The binder covers a largely helical surface of Rmi1, the RecQ-mediated genome instability protein 1 of Schizosaccharomyces pombe. The patch joins residues from near both ends of the sequence and mixes aromatic, aliphatic and charged side chains.

Target sequence: MNQTTTLSTELTELGVRVQNRWLQSLLDYLAKKHSTGANTTPQLVMQYLVASDIRESTTSEGAAPYIVSEQHNVRIENTMLLQIVRVREIGISIVNQLEYLNDLEELKKLKGQKVIRLVHDESGDEEQNDDDGLTEAQDAVQKGSELKKMCRLILEDSNGQRFWGLERKPIKGIQLSTKLGTKLLVKNVLVRRGVLMLDPNNTTILGGSIEEWDKDYFPKRLIEELKGELSKTKA

Starting antibody Fv: VH: QITLKESGPTLVKPTQTLTLTCTFSEFSLSTFGVGVSWIRQPPGKALEWLASITYDDIKYNNPSLKSRLTVTKDTSKNQVVLTMTNMDPVDTATYYCAREYYGNKGYIAFDIWGQGTLVTVSS VL: DIQMTQSPSSLSTSVGDRVTITCRASQDIRNYLAWYQQKPGKAPKLLIYAASRLQSGVASRFSGSGSGTDFTFTISSLQPEDVATYFCQQYDSWPYTFGQGTKLEIK

Backbone model:
Amino acid sequence: MNQTTTLSTELTELGVRVQNRWLQSLLDYLAKKHSTGANTTPQLVMQYLVASDIRESTTSEGAAPYIVSEQHNVRIENTMLLQIVRVREIGISIVNQLEYLNDLEELKKLKGQKVIRLVHDESGDEEQNDDDGLTEAQDAVQKGSELKKMCRLILEDSNGQRFWGLERKPIKGIQLSTKLGTKLLVKNVLVRRGVLMLDPNNTTILGGSIEEWDKDYFPKRLIEELKGELSKTKA
Amino acid sequence: QITLKESGPTLVKPTQTLTLTCTFSEFSLSTFGVGVSWIRQPPGKALEWLASITYDDIKYNNPSLKSRLTVTKDTSKNQVVLTMTNMDPVDTATYYCAREYYGNKGYIAFDIWGQGTLVTVSS
Amino acid sequence: DIQMTQSPSSLSTSVGDRVTITCRASQDIRNYLAWYQQKPGKAPKLLIYAASRLQSGVASRFSGSGSGTDFTFTISSLQPEDVATYFCQQYDSWPYTFGQGTKLEIK
């Protein structure tokens, strides 16, 4: 039986409908690298898929359509494959988020400065209590390395359609540092006022990212975006 | 923005070994699907692919030159090194490093190139 | 090794004209063909990959078509900044190989 058809069927059973041309292109690439194309598993395909843009790698063809916009108290029983476009913390003030993110940037800068400057400058300074960045790193670790209360997501499906998602209950792996392009499977989700109501029971994190979205995003570009949002939301 | 830059000697004598370093920024060779290649172009002639090394440490050498070529990487320094033995005047060319990438839009050929470095082989 | 043969080797035409360059592979390379632009003293710039897909940031007047062994690169309306040498390259099989190039000039 056709390897592409077998893999496609197995992936569809997992809730992922791959474009045939994308899957064939992947199999061609793997064969060129002398990977065992005959032993290509759905797990290996998923490894590449989560690193892809699902607008290129997946399709809604053959799936029942779903409508989210303007729906209220409607449950979508279908499995939705989505990728994260943006993550926003909405339960904590933007000012407090900026303080946290700036502290992370200072920690990174301070560690780099200490390493470079200790090599560059005369060493008389052991890394003792001047580890204010290490104390703040310890605070980040003690805060669970995450400043989190409730996230709102911008999600995108295989057709490029975007949805708001609201984290009703904490979902492990969803935080400000979550990579852009992270893939989710969402099943049996309640829709309220056009928003997907996400929780750990209806959301599975597949992982991954989209390199061009996520490159140098956390925390530097996120800081810039939040600053812009703060100045615009003062009304 | 992503950049690659070739460095090394611009003049070597016949029989000497050439060592070129590609230093790149804004991407990592530990990133899934990434590879770096060396390509050369003799003056007024076609490009010739020399060697590749991928994120998972798979190496490929042009068969016509394979005994002369060694490609290695140092992921922590964002560097790829080409070593080419027994240089000859016919090896005079501009040497490029370039990124190849299997990513969000599938398999993209050499999407980003370094500026190149001219290596002249002469007594 | 897969030989890549370009035609023509040089071309002189007018601004606004349609330009067509062909590339033939000595064996089936499916759609694993790229087109590059190279200006004097500069590195190649990727224009087209997978025979027909436009690289990000490349003007829409550039296009590619073909599969198997016969491929075509087109500039729909030649601009002054398009003066360059154009290369095809196969990336189906090791070793990767390039065409000889087509030097494009404006009359």
């Amino acid at each position: 039986m056709n390897q592409t058809t077998t893999l496609s069927t197995e992936l569809t059973e997992l809730g992922v409908r791959v474009q045939n041309r994308w899957l064939q292109s992947l199999l061609d690439y793997l064969a060129k690298k002398h990977s065992t194309g005959a032993n290509t598993t759905p797990q290996l395909v998923m490894q590449y898929l989560v690193a892809s843009d699902i607008r290129e790698s997946t399709t809604s063809e053959g799936a029942a359509p779903y409508i989210v916009s303007e729906q209220h108290n409607v449950r979508i029983e279908n499995t939705m494959l989505l990728q994260i476009v943006r993550v926003r913390e909405i339960g904590i003030s933007i000012v407090n988020q900026l303080e946290y993110l700036n502290d992370l940037e200072e920690l990174k800068k301070l560690k780099g400065q200490k390493v470079i400057r200790l090599v560059h400058d005369e060493s008389g300074d052991e890394e003792q209590n001047d580890d204010d960045g290490l104390t703040e790193a310890q605070d980040a670790v003690q805060k669970g390395s995450e400043l989190k209360k409730m996230c709102r997501l911008i999600l995108e499906d295989s057709n490029g359609q975007r949805f708001w998602g609201l984290e009703r209950k904490p979902i492990k792996g969803i935080q400000l540092s979550t990579k852009l392009g992270t893939k989710l499977l969402v099943k049996n989700v309640l829709v309220r006022r056009g928003v997907l109501m996400l929780d750990p029971n209806n959301t599975t994190i597949l992982g991954g990212s989209i390199e061009e979205w996520d490159k140098d995003y956390f925390p530097k570009r996120l800081i810039e975006e939040l600053k812009g949002e703060l100045s615009k939301t003062k009304a | 923005q992503i950049t690659l830059k070739e460095s090394g000697p611009t003049l070597v004598k016949p029989t000497q070994t050439l060592t070129l370093t590609c230093t790149f920024s804004e991407f990592s060779l530990s990133t899934f699907g990434v590879g770096v290649s060396w390509i050369r172009q003799p003056p007024g002639k076609a490009l010739e692919w020399l060697a590749s090394i991928t994120y998972d440490d798979i190496k490929y050498n042009n068969p016509s030159l394979k005994s002369r070529l060694t490609v290695t990487k140092d992921t922590s320094k964002n560097q790829v090194v080409l070593t080419m033995t027994n240089m000859d005047p016919v090896d005079t060319a501009t040497y490029y490093c370039a990124r190849e990438y299997y990513g969000n839009k599938g398999y993209i050929a050499f999407d980003i190139w370094g500026q190149g470095t001219l290596v002249t082989v002469s007594s | 090794d897969i030989q890549m043969t370009q035609s023509p080797s040089s071309l002189s035409t007018s601004v606004g004209d349609r330009v067509t360059i062909t590339c033939r592979a000595s064996q089936d390379i499916r759609n694993y063909l790229a087109w590059y632009q190279q200006k004097p003293g500069k590195a190649p710039k990727l224009l087209i990959y997978a025979a027909s897909r436009l690289q990000s940031g490349v003007a829409s007047r550039f296009s590619g078509s073909g599969s198997g062994t016969d491929f075509t690169f087109t500039i729909s309306s030649l601009q002054p900044e398009d003066v360059a040498t154009y290369f095809c390259q196969q990336y189906d099989s090791w070793p990767y190989t390039f065409g000889q190039g087509t030097k494009l000039e404006i009359k």

Binder residues carry H: for the heavy chain or L: for the light chain, target residues have no prefix, and numbering is sequential along each chain. Every complex here is a model, so contacts and binding outcomes are predicted rather than measured.

The first candidate, H:D56Q in CDR-H2, leaves predicted binding essentially unchanged. It removes a negative charge, but neither it nor the start settles into a reliable pose, so there are no contacts to compare. The start remains the running best.

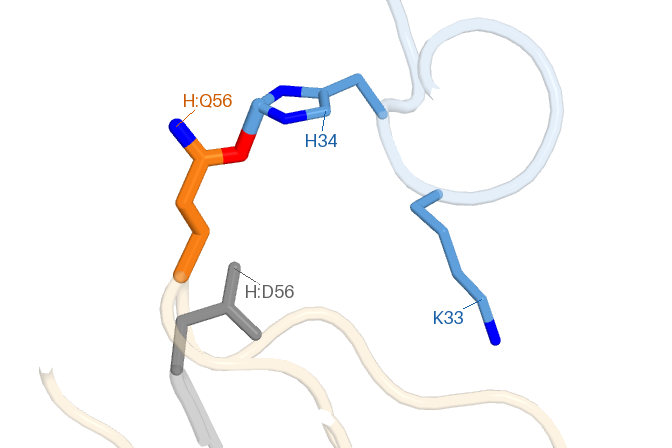
H:D56Q is shown with K33 and H34, with the old side chain gray, the new one orange and target residues blue. These views use one predicted model apiece and draw its polar contacts as dashes; some don't hold up in repeat predictions, and the text doesn't count them.

With H:N104R in CDR-H3, predicted binding is weaker. A long, positive side chain replaces a neutral amide, and the binder's placement stays too uncertain to show why this hurts.

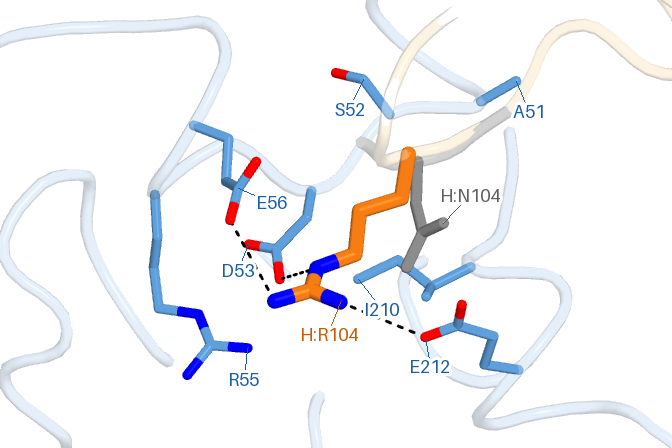
H:N104R is shown with S52, D53, R55, E56 and E212.

H:N104K is also expected to be a weaker binder than the start. Lysine offers length and charge much as arginine does, and again no dependable pose emerges.

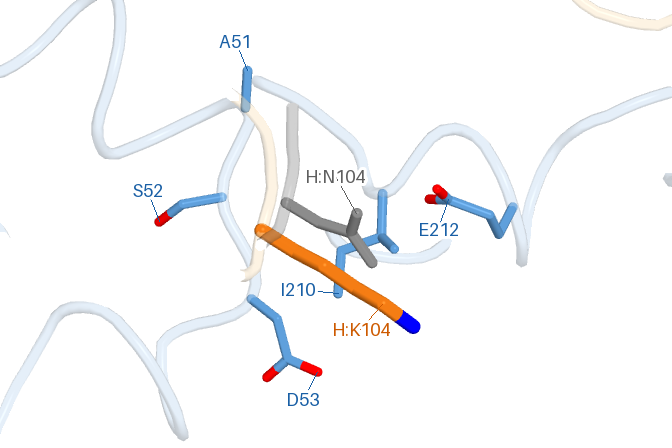
H:N104K is shown with A51, S52, D53, I210 and E212.

H:N104S makes predicted binding far stronger and becomes the running best. The complex is now well defined: the serine rests against S52 and I210, hydrogen-bonds to E212, and pairs its backbone with that of D53. A small polar residue probably lets CDR-H3 approach this target loop more closely than asparagine, arginine or lysine allows.

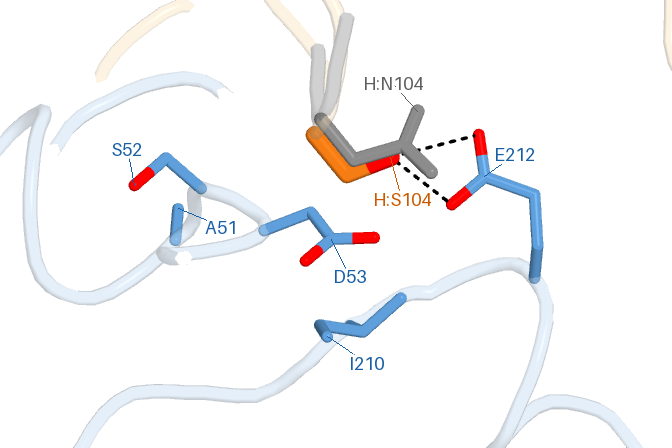
H:N104S is shown with A51, S52, D53, I210 and E212.

Combining H:I58E in CDR-H2 with H:S104L gives far weaker predicted binding. H:I58 only grazes K33 and H34 beforehand, whereas H:S104 is closely engaged, and after the changes the binder cannot be placed reliably. Leucine's bulk and missing hydroxyl are plausible causes, though the added glutamate may contribute.

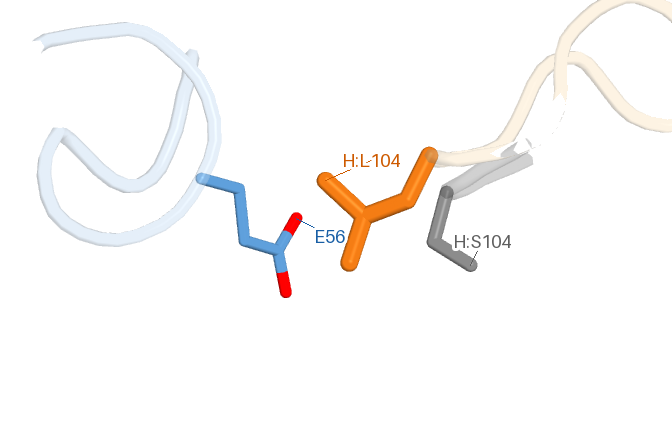
H:S104L is shown with E56, with the earlier binder superimposed on the new pose.

The candidate carrying H:K105R and H:I108E, both in CDR-H3, is probably a weaker binder by prediction. The lysine forms salt bridges with D53 and E56, while the arginine merely brushes E56 and E212. Neither residue at H:108 keeps a steady contact. Some packing appears at K33 and H34, but the hydrogen bonds from H:S104 to E212 and L:Y32 to D28 disappear. Another negative charge may also suit this acidic region poorly.

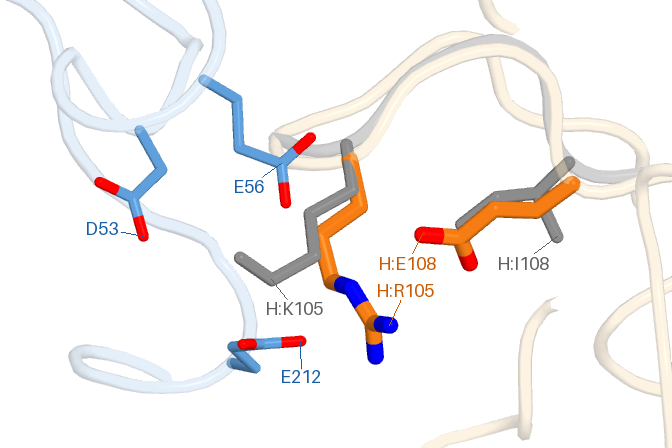
H:K105R and H:I108E are shown with D53, E56 and E212.

Predicted binding is stronger with H:E26G in CDR-H1 and H:I108Y, and both mutations join the running best. The tyrosine hydrogen-bonds to E212, where isoleucine has no lasting contact. H:26 stays uninvolved with the target in either form. Elsewhere, H:I2 settles against E211, and H:Y102 gains packing and a hydrogen bond with S25. The tyrosine's reach is the more direct explanation, but removing the glutamate could help through charge or loop flexibility.

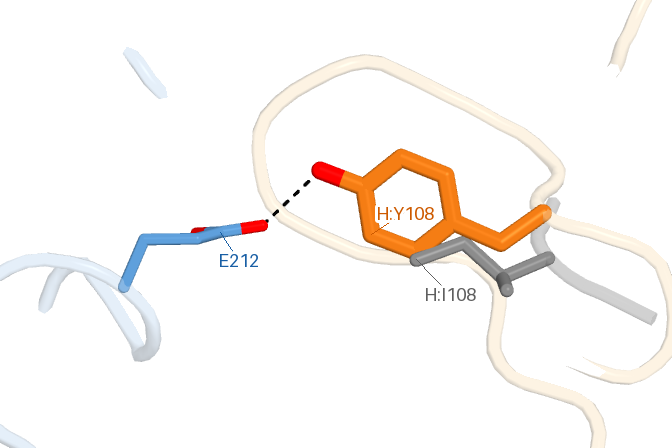
H:I108Y is shown with E212.

H:F32L in CDR-H1, together with L:Y96D in CDR-L3, makes little difference to predicted binding, and neither is kept. Leucine retains the phenylalanine's contacts with Q47 and Y48 but loses L44. The aspartate exchanges the tyrosine's hydrogen bond to K33 for a salt bridge with K32. Neighboring contacts also rearrange, and the gains and losses appear to cancel.

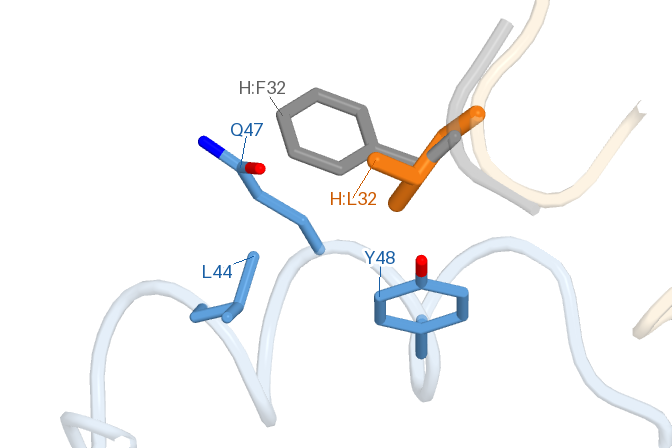
H:F32L is shown with L44, Q47 and Y48.

The CDR-H3 pair H:K105Y and H:Y107F is expected to give a stronger binder, which becomes the running best. The lysine's salt bridges to D53 and E56 go, but so does its unfavorable proximity to the positive R55. Tyrosine hydrogen-bonds to D53 and lies against D53, E56 and E212, suggesting that a neutral, polar ring suits this mix of charges. H:107 contacts Y29 with or without its hydroxyl, and H:S104 trades its hydrogen bond to E212 for one to the A51 backbone. The contacts change more at H:105 than at H:107, but neither mutation is tested alone.

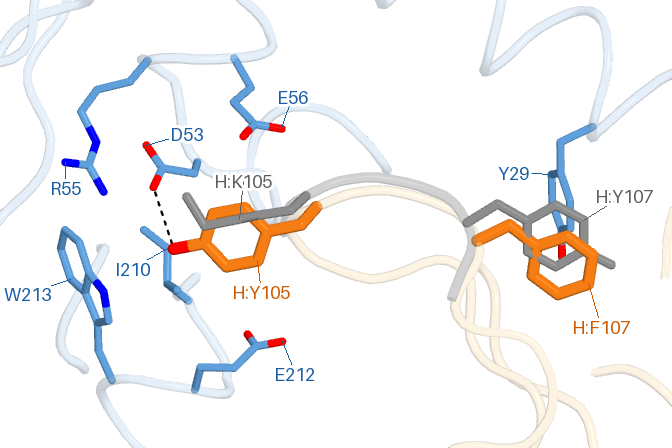
H:K105Y and H:Y107F are shown with Y29, D53, R55, E56 and E212.

With H:F32N and L:Y96W, predicted binding is weaker. Asparagine hydrogen-bonds to Q47 and still meets Y48, but gives up the ring's packing against L44 and Q47. Tryptophan loses the hydrogen bond to K33 and finds no steady partner. H:Y60 also releases K33, and new contacts from other CDR-H2 residues apparently do not compensate.

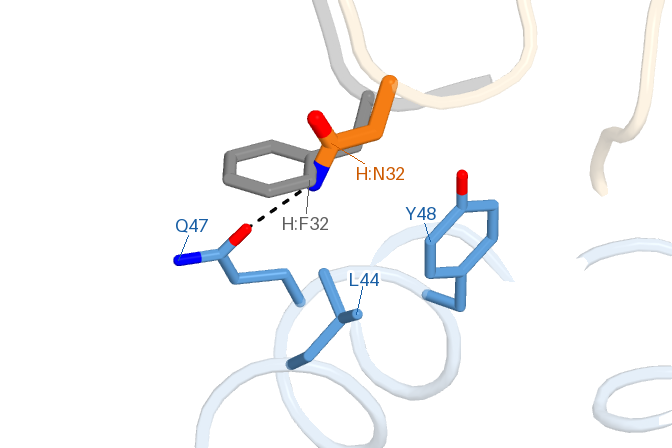
H:F32N is shown with L44, Q47 and Y48.

The adjacent CDR-H1 mutations H:F32V and H:G33M also weaken predicted binding. Valine still touches L44, Q47 and Y48, and its backbone takes over the glycine's hydrogen bond to Y48, while methionine adds packing with Y48 and A51. These local contacts do not explain the result. The added bulk may disturb neighbors, since H:Y55 loses its hydrogen bond to Y48 and H:S104 its bond to the A51 backbone.

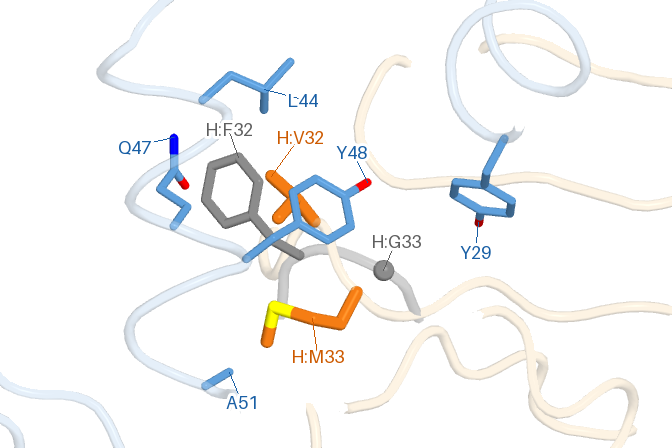
H:F32V and H:G33M are shown with Y29, L44, Q47, Y48 and A51.

H:Y102L, alone in CDR-H3, is expected to be a far weaker binder. The tyrosine nestles among L26, Y29 and Y48 and hydrogen-bonds to the L26 backbone. With leucine, the complex has no dependable arrangement. Hydrophobicity alone seems insufficient here, although this change cannot separate the value of the ring from that of its hydroxyl.

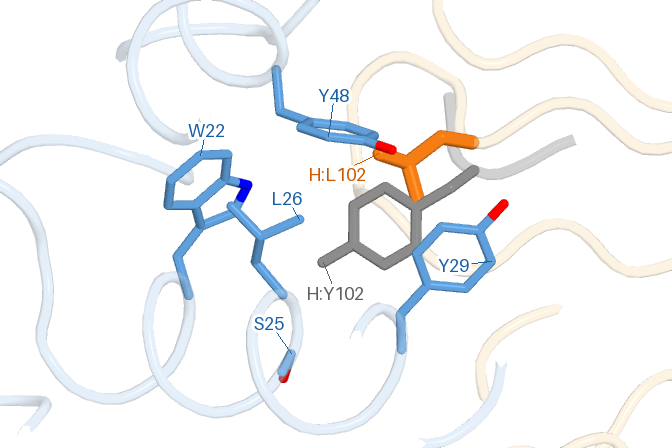
H:Y102L is shown with W22, S25, L26, Y29 and Y48.

For H:E100D with H:S104L, both in CDR-H3, predicted binding is far weaker. In the running best, the glutamate forms a salt bridge with K33 and the serine holds the stretch from A51 to D53. The candidate has no trustworthy pose. Aspartate may be too short to reach K33, and leucine may crowd the target loop. Both candidates with leucine at H:104 fare badly, but each carries a second mutation.

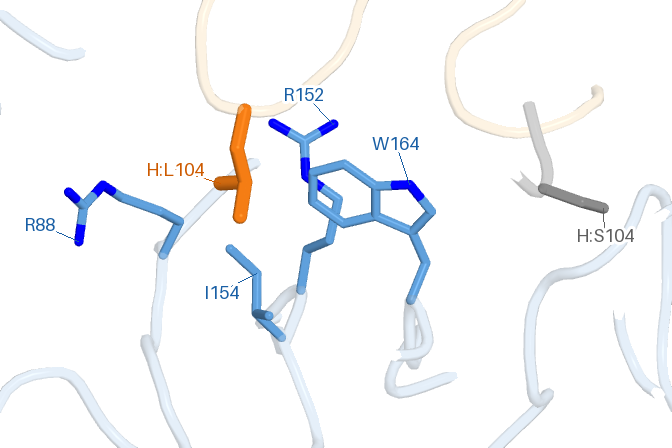
H:S104L is shown with R88, R152, I154 and W164, with the earlier binder superimposed on the new pose.

H:Y60W in CDR-H2 and H:R99K in CDR-H3 together make predicted binding far weaker. The tyrosine lies against K33 and hydrogen-bonds to its backbone, whereas tryptophan only skims K32. The arginine's salt bridge with E211 dwindles to a marginal contact with lysine. Hydrogen bonds to H34, Y48 and D216 also go, and a new salt bridge from H:D56 to K33 does not appear to make up for them. Conservative substitutions can preserve charge or aromaticity while losing the geometry a contact needs.

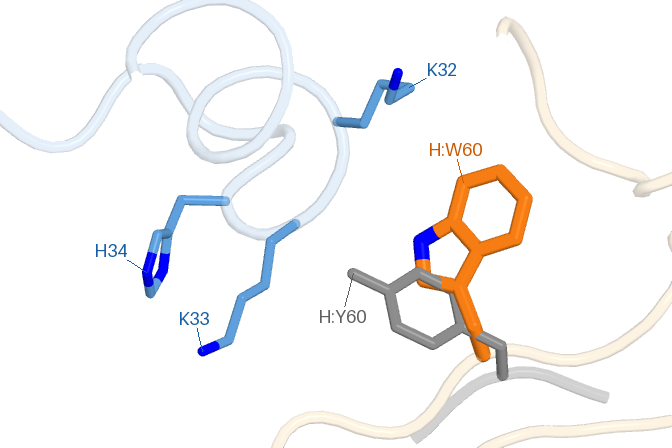
H:Y60W is shown with K32, K33 and H34.

The best design overall carries H:E26G, H:N104S, H:K105Y, H:Y107F and H:I108Y. It has a confidently modeled interface and is expected to be a far stronger binder than the start.

Final sequence: VH: QITLKESGPTLVKPTQTLTLTCTFSGFSLSTFGVGVSWIRQPPGKALEWLASITYDDIKYNNPSLKSRLTVTKDTSKNQVVLTMTNMDPVDTATYYCAREYYGSYGFYAFDIWGQGTLVTVSS VL: DIQMTQSPSSLSTSVGDRVTITCRASQDIRNYLAWYQQKPGKAPKLLIYAASRLQSGVASRFSGSGSGTDFTFTISSLQPEDVATYFCQQYDSWPYTFGQGTKLEIK

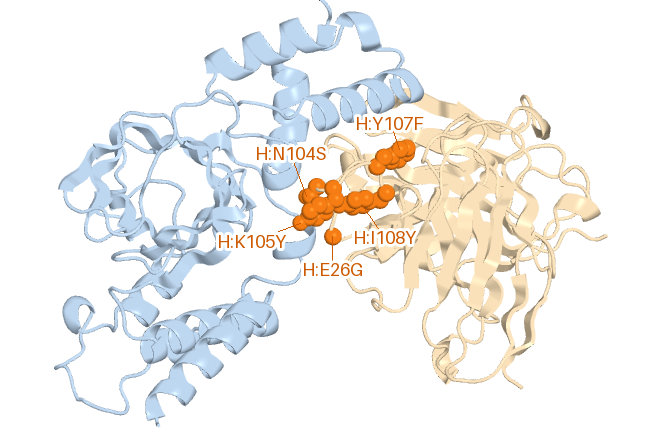
The whole final complex is shown with the target pale blue, the binder pale orange and side chains that differ from the start as orange spheres.

The predictions favor an interface led by CDR-H3. The clearest evidence, from single mutations, supports a small polar serine at H:104 beside S52 and D53, and a tyrosine at H:102 among L26, Y29 and Y48. Paired mutations support tyrosines at H:105 and H:108 facing the acidic D53, E56 and E212, with an aromatic ring retained at H:107 against Y29.

With the same caution about paired changes, the predictions favor keeping H:R99 opposite E211, H:E100 and H:Y60 at K33, and a sizable hydrophobic residue at H:32 beside glycine at H:33. They disfavor long or bulky side chains at H:104, leucine at H:102, and swaps that keep a salt bridge's charge while shortening its reach.